User: Which surface of the target does this binder cover? The target is a STAS domain-containing protein from Cellulomonas, possibly one domain of it, and the binder is an 81-residue minibinder.

Target: MTSLSAGDGAGLIRADHAAPHRLVMSGEVDLAVVSTLRRELGVDDDPVRLAQALDGVDEVDMTEVTFADSSALGVIGALVLARQRAGVAPLRVVGAGMPVRSVLEISGMAAFLDLR

Starting binder: SPEVEEPARRIAEAGLEIAEKAGELDPAESIRAALEEVKATPQPLKYKARILRMLEAILEQGDSEYFRIMRELHERARRSQ

Structure prediction before any mutation:
Amino acid sequence: MTSLSAGDGAGLIRADHAAPHRLVMSGEVDLAVVSTLRRELGVDDDPVRLAQALDGVDEVDMTEVTFADSSALGVIGALVLARQRAGVAPLRVVGAGMPVRSVLEISGMAAFLDLR
Amino acid sequence: SPEVEEPARRIAEAGLEIAEKAGELDPAESIRAALEEVKATPQPLKYKARILRMLEAILEQGDSEYFRIMRELHERARRSQ
Repeated sequence: MTSLSAGDGAGLIRADHAAPHRLVMSGEVDLAVVSTLRRELGVDDDPVRLAQALDGVDEVDMTEVTFADSSALGVIGALVLARQRAGVAPLRVVGAGMPVRSVLEISGMAAFLDLR
Repeated sequence: SPEVEEPARRIAEAGLEIAEKAGELDPAESIRAALEEVKATPQPLKYKARILRMLEAILEQGDSEYFRIMRELHERARRSQ
């Protein structure tokens, strides 16, 4: 699983080769970045299909994220909902800086996450 | 640095308190209310601007997949009570 969104300041979502259960987000994660991910995974807009394609991921690393909108939160949300439906432990989110963490808390998403 | 991190943390805490109080509102309404509180809270412009930029983008995108997921998560939480 790979996803590339190249350019000055562009965001990226990719699998961590050293830890394939981790999804790494960086830069400005917006619709263009998420659309690229969906295209590379061969999935449409359905959050169930996205979560199935990312089966095995239990952690999202947001250490390098500088901007996230509803598209980025939609990826996280799709994983959260799939895990809730399966009755397994909450998705972990690690490394979110103060502004991104604030948005996760304000949006209500943090209530459904294991924020570390 | 404490001069920057402390005010940013206060913005996040204020927004979280509003979200907790408005927890029975629709997710978009909760974010809209929190956005207004963040705007009103004095703090260093750097962190405030980043938080506002993200919240405004989320609201501008309207009835998104994210909001539909959040509504489902809240419905499930209510049913388990």

Model: It covers two largely helical stretches of the target, roughly T66 to R85 and M98 to F112, mainly with its own third and fourth helices. The structures here are computed, and every effect on binding is a prediction drawn from them, not a measurement. Each mutant is compared with the working design, the best binder so far.

User: Does L55M/E72W strengthen the binder's predicted hold on the target?

Model: No, predicted binding gets weaker. Binder L55 touches target V103 and I106, while methionine keeps only I106. W72 reaches beyond target L81 to Q84 and R85, but binder I69 loses target A78 and binder L73 loses target L81. The large ring may disturb its neighbors, though either swap could be responsible.

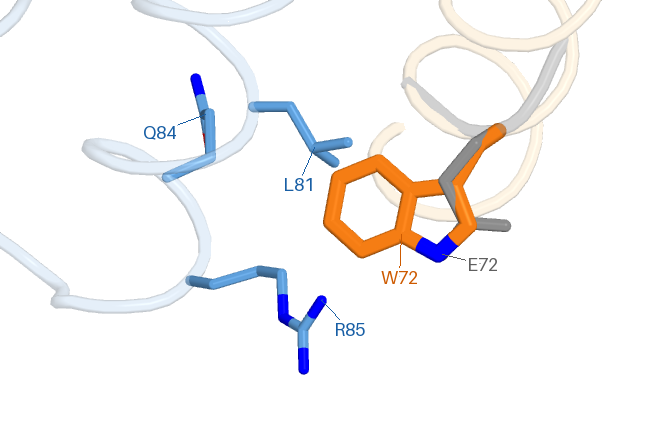
E72W beside target L81, Q84 and R85, with the old side chain gray, the new one orange and target residues blue. The close-ups each come from a single predicted structure, whose polar contacts are dashed; a bond that most other predictions lack is treated as absent in the text.

User: What's the effect of Y47E/R53Q/Q61N/R76G?

Model: Neutral, in the prediction. The binder gives up R53's salt bridge to target E28, Q61's hydrogen bonds to target D69 and S70, and R76's to target Q84. These polar links seem dispensable, although a new backbone hydrogen bond from binder L73 to Q84 may compensate.

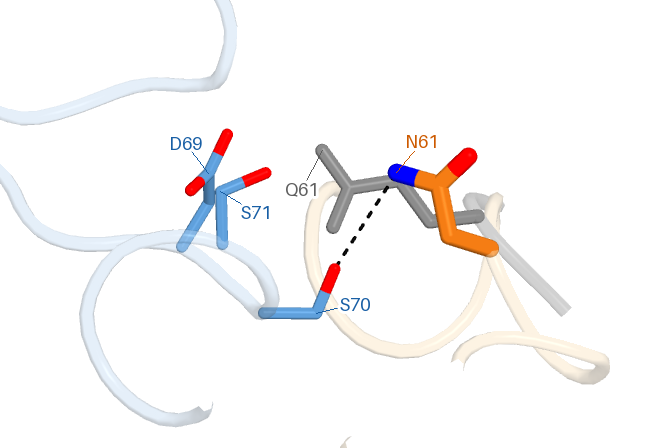
Q61N with target D69, S70 and S71.

User: Is I58Y/I69T expected to bind worse?

Model: Yes, the prediction is far worse. Y58 adds hydrogen bonds to the backbone of target A68 and D69, but binder L55 and A57 lose contacts, suggesting crowding. The smaller, polar T69 keeps target G77 and L81 while losing P47 and A78.

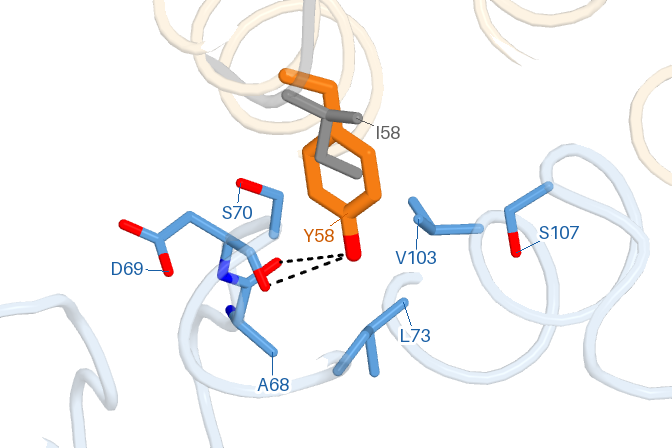
I58Y among target A68, D69, S70, L73 and V103.

User: Can L55M/L73F be regarded as beneficial?

Model: No, it is predicted to be very detrimental. M55 again lets go of target V103. F73 retains target V80, L81 and F112 but not Q84, and binder I69, M70 and R76 all lose contacts. A rigid ring may fit this hydrophobic patch less well than leucine.

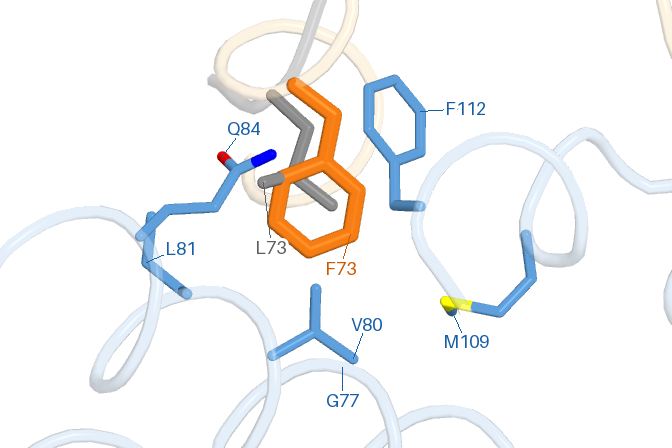
L73F with target V80, L81, Q84 and F112.

User: Is G15A/Y47I/E65P worth synthesizing for tighter binding, going by the predictions?

Model: Probably not; predicted binding looks unchanged. Binder position 15 stays off the interface, I47 trades target P99 for M98, and P65 only grazes target P47. With Y47E also tolerated in company, binder position 47 looks permissive.

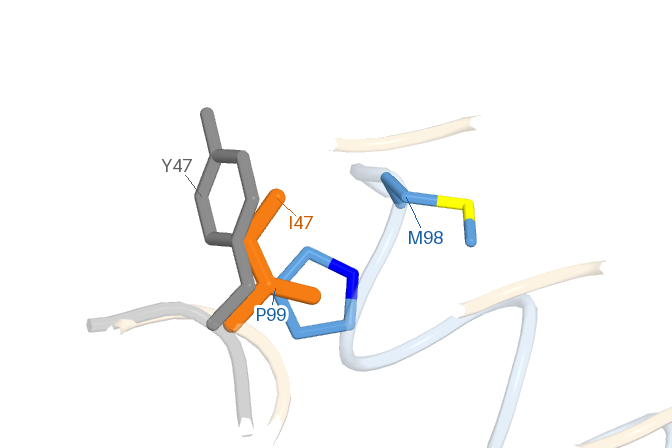
Y47I near target M98 and P99.

User: Is A34I/M54L predicted to bind more weakly or more strongly than the working design?

Model: Much more weakly, by prediction, and the complex cannot be modeled reliably. Binder M54 ordinarily nestles among target F67, A68, P99, V100 and V103, where a flexible, unbranched chain may fit best. Enlarging binder A34, at the edge of target I106, could also be the problem.

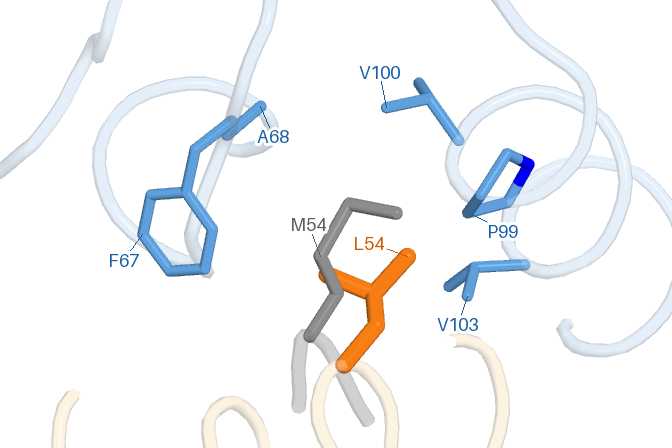
M54L with target F67, A68, P99, V100 and V103.

User: Does R53Q/L55I/R76P strengthen the modeled hold?

Model: No, computed binding weakens. I55 keeps leucine's target partners, and R53Q has already appeared in a neutral mutant. P76 drops the hydrogen bonds to target Q84, as glycine did, but proline may also distort the fourth helix, where binder M70 loses target F112.

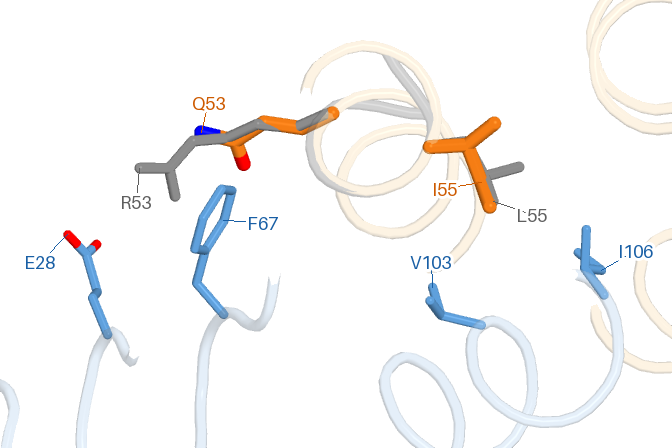
L55I and R53Q with target E28, F67, V103 and I106.

User: What is the effect of R10E/T41I/S64P?

Model: Positive, by prediction, and all three swaps enter the working design. None of the new side chains steadily touches the target. Binder D63 gains a backbone hydrogen bond to target S70, while binder Q61 loses its links to target D69. Proline may steady the start of the fourth helix, but the contacts leave the gain largely unexplained.

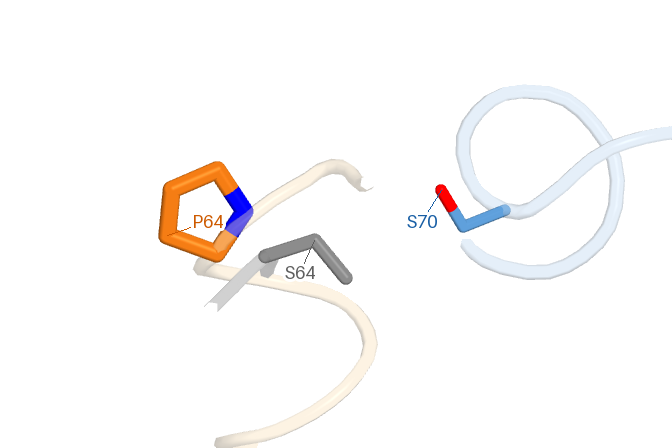
S64P near target S70.

User: Is I69E/E72L predicted to bind worse?

Model: Yes, far worse in the prediction. E69 loses target P47 and L81, and the new bond from binder D63 disappears, while L72 still meets L81. Placing a charge on a nonpolar surface is the likelier cost, consistent with the poor mutant containing I69T.

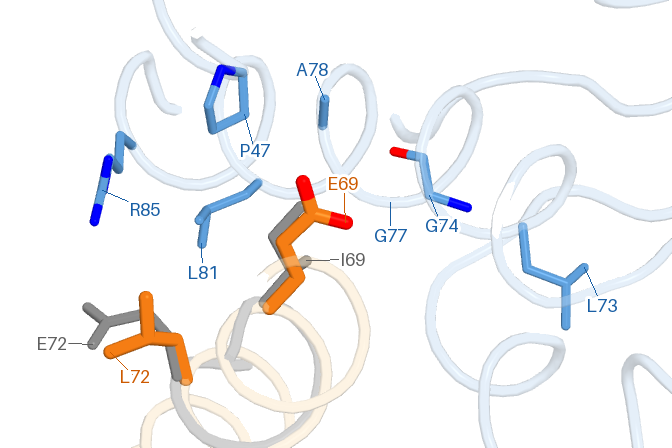
I69E and E72L with target P47, G77, A78, L81 and R85.

User: Is E37I/Q43M beneficial for engaging the target?

Model: Yes, the predicted benefit is large, and both swaps are carried forward. Binder E37 has no steady contact, whereas isoleucine reaches target I106. Binder A34 also settles against I106, I11 against target S102, and V4 against target M98. Better hydrophobic coverage plausibly explains the gain, though M43 could contribute without a steady contact.

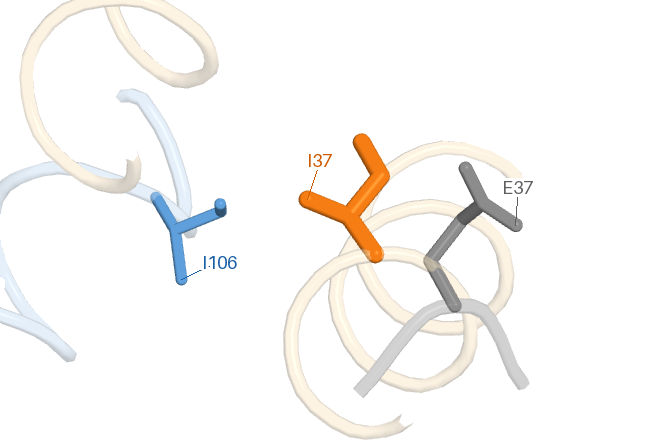
E37I beside target I106.

User: Is P7A/L16R/Q61L/H74F worth making?

Model: Yes, likely worth it: predicted binding improves, and all four join the working design. Binder Q61's hydrogen bonds to target S70 and S71 give way to leucine resting against target L31, D69 and S71. F74 lies against target F112, which H74 by now only brushes, and binder I58 gains a backbone hydrogen bond to S70. A7 and R16 have little or no contact, so the added nonpolar packing is the more plausible cause.

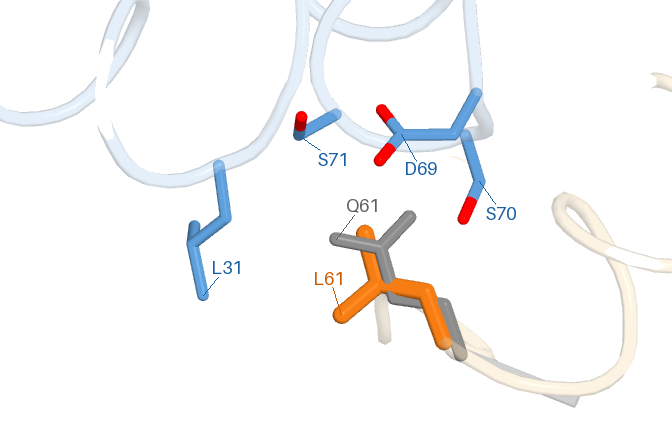
Q61L with target L31, D69, S70 and S71.

User: Would predicted binding be weaker or stronger with A7I/I31V/R53Q/E65K?

Model: Weaker, the prediction says. K65 forms a salt bridge with target D45 but sits near the like charge of target R38. The shorter V31 loses target S107, Q53 loses the bridge to target E28, and I7 gains target M98 as binder A8 loses it. No single cause stands out.

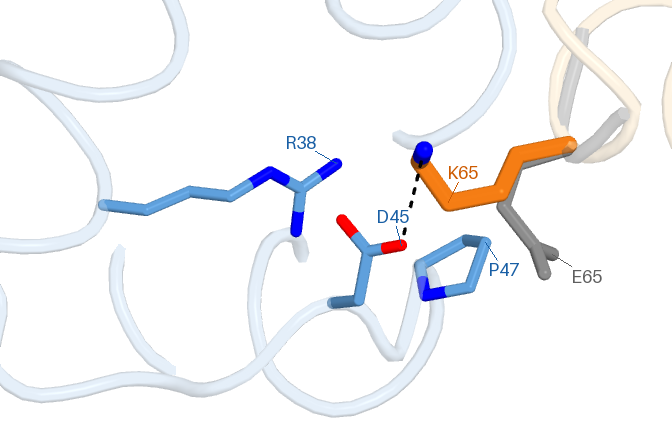
E65K with target R38, D45 and P47.

User: Does R50K/Y66K/M70F tighten the computed grip?

Model: No, modeled binding gets much weaker. K50 lacks arginine's hydrogen bond to the backbone of target T66. K66 loses target L73 and puts a charge where an aromatic ring lay. F70 picks up that leucine, apparently without making up for the losses.

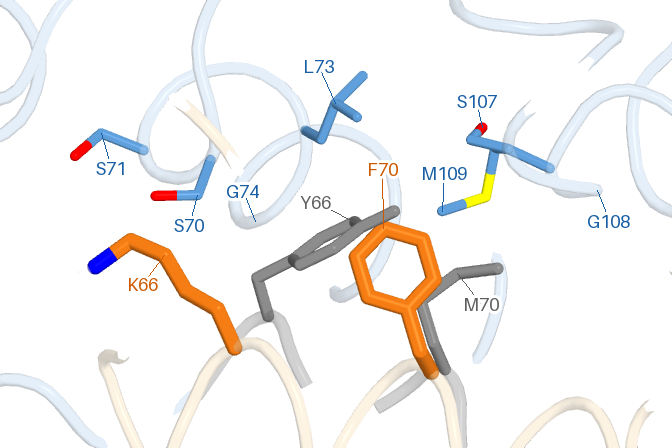
Y66K and M70F with target S70, S71, L73, G74 and M109.

User: What's the effect of Y47K/Y66F/E72D/R76Y?

Model: Negative, as computed. F66 keeps target S70 and L73 but loses G74, K47 loses target P99, and Y76 keeps only part of the hydrogen bonding to target Q84. D72 gains a salt bridge with target R85, yet binder I58 and L61 both lose contacts. Tyrosine's hydroxyl may matter at binder position 66, but this mutant cannot isolate it.

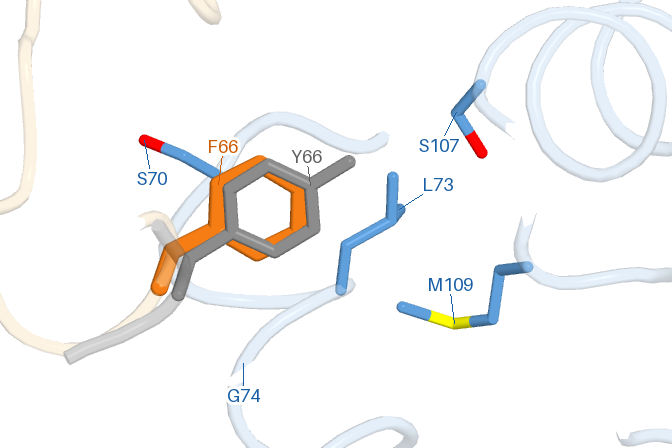
Y66F with target S70, L73 and G74.

User: Is I11A/S30P/R53D/F74P predicted to bind worse?

Model: Yes, it is expected to be far worse. A11 no longer reaches target S102 or I106, P74 scarcely meets target F112, and D53 loses the bridge to target E28 and most contact with F67. Both prolines also fall in binder helices, which they may strain.

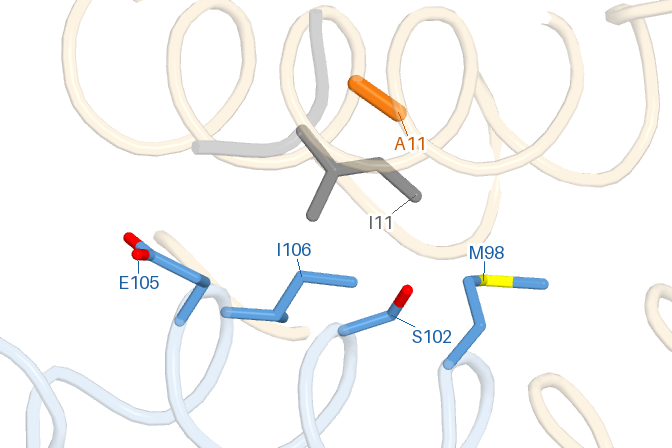
I11A with target M98, S102, E105 and I106.

User: Can A14V/I51K/E72L count as beneficial?

Model: No, it is strongly detrimental in the prediction. V14 gains target I106, and L72 keeps target L81. K51 hydrogen bonds to target S102 and the backbone of M98, but gives up isoleucine's packing on M98 and P99. Those bonds may not repay burying a charge, although E72L has now appeared in two poor mutants.

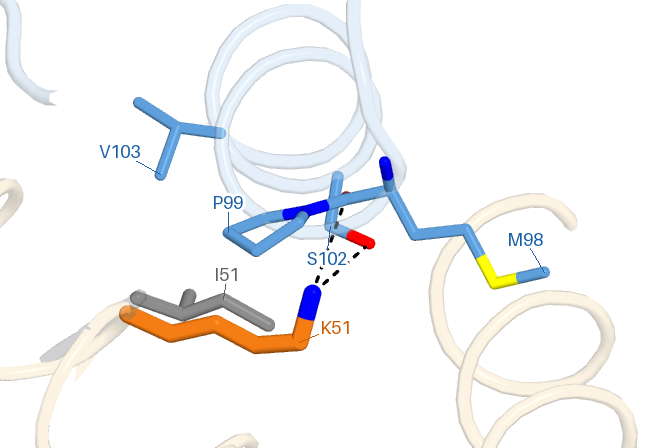
I51K with target M98, P99, S102 and V103.

User: Is S30T/I51V/E56S/L61R worth synthesizing?

Model: Probably not; computed binding is about the same. V51 retains only target P99, R61 just skims target S70, and S56 stays off the interface. Gains by T30 at target S107 and binder Y47 at target S102 may offset the losses. Either way, leucine is not essential at binder position 61.

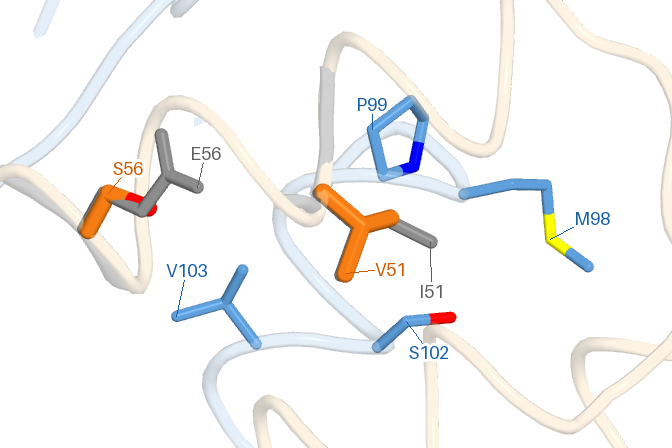
I51V and E56S with target M98, P99, S102 and V103.

User: Is A8V/I11Q expected to bind more weakly or more strongly?

Model: More weakly, according to the prediction. V8 adds target R101 to M98, and Q11 keeps isoleucine's partners while hydrogen bonding to target S102. The contacts don't explain the decline, though a polar amide may suit target I106 poorly.

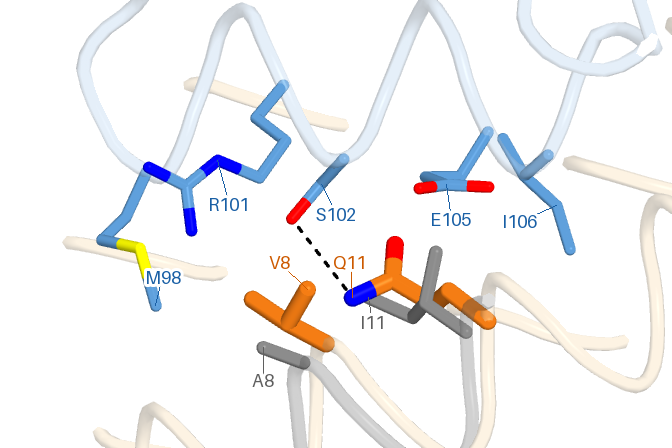
I11Q and A8V with target M98, R101, S102 and I106.

User: Does M43Q/L61Q/F74H strengthen the predicted hold?

Model: No, predicted binding gets weaker. These swaps restore three starting residues. Q61 regains hydrogen bonds to target S70 and S71 but loses L31 and D69, H74 still meets target F112, and Q43 loses a faint touch on target M98. This supports the three hydrophobic residues as a group.

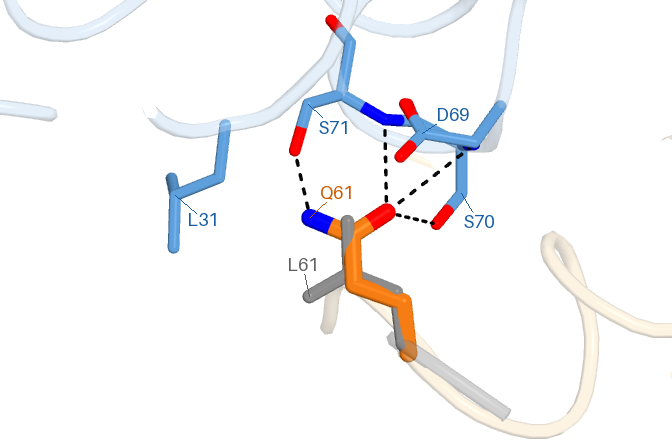
L61Q with target L31, D69, S70 and S71.

User: Which design comes out best overall?

Model: The working design with P7A/R10E/L16R/E37I/T41I/Q43M/Q61L/S64P/H74F. It is predicted to bind far better than the start, and its interface is modeled with confidence.

Final binder: SPEVEEAAREIAEAGREIAEKAGELDPAESIRAALEIVKAIPMPLKYKARILRMLEAILELGDPEYFRIMRELFERARRSQ

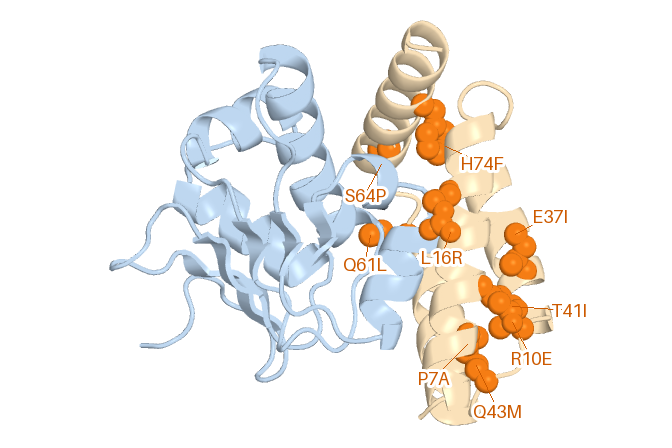
The final complex, with the target pale blue, the binder pale orange and side chains that differ from the start as orange spheres.

User: So what does this target want from a binder?

Model: The predictions favor well-fitted hydrophobic side chains, though swaps made in groups leave individual credit uncertain. On the binder's third helix, they favor M54 between target F67 and V103, flanked by I51, L55 and I58, with arginine at 50 reaching the backbone of target T66. On the fourth, they favor Y66 over target S70 and L73, aliphatic I69 and L73 around target L81, and F74 against target F112.

The largest predicted gain comes with more nonpolar coverage around target I106, involving binder I11, A34 and I37. Binder positions 47, 61 and 65 look more forgiving, and extra salt bridges or hydrogen bonds bring no dependable predicted benefit. The predictions argue against charges at binder positions 51, 66 and 69, aromatic rings at 58 and 73, and prolines late in the fourth helix.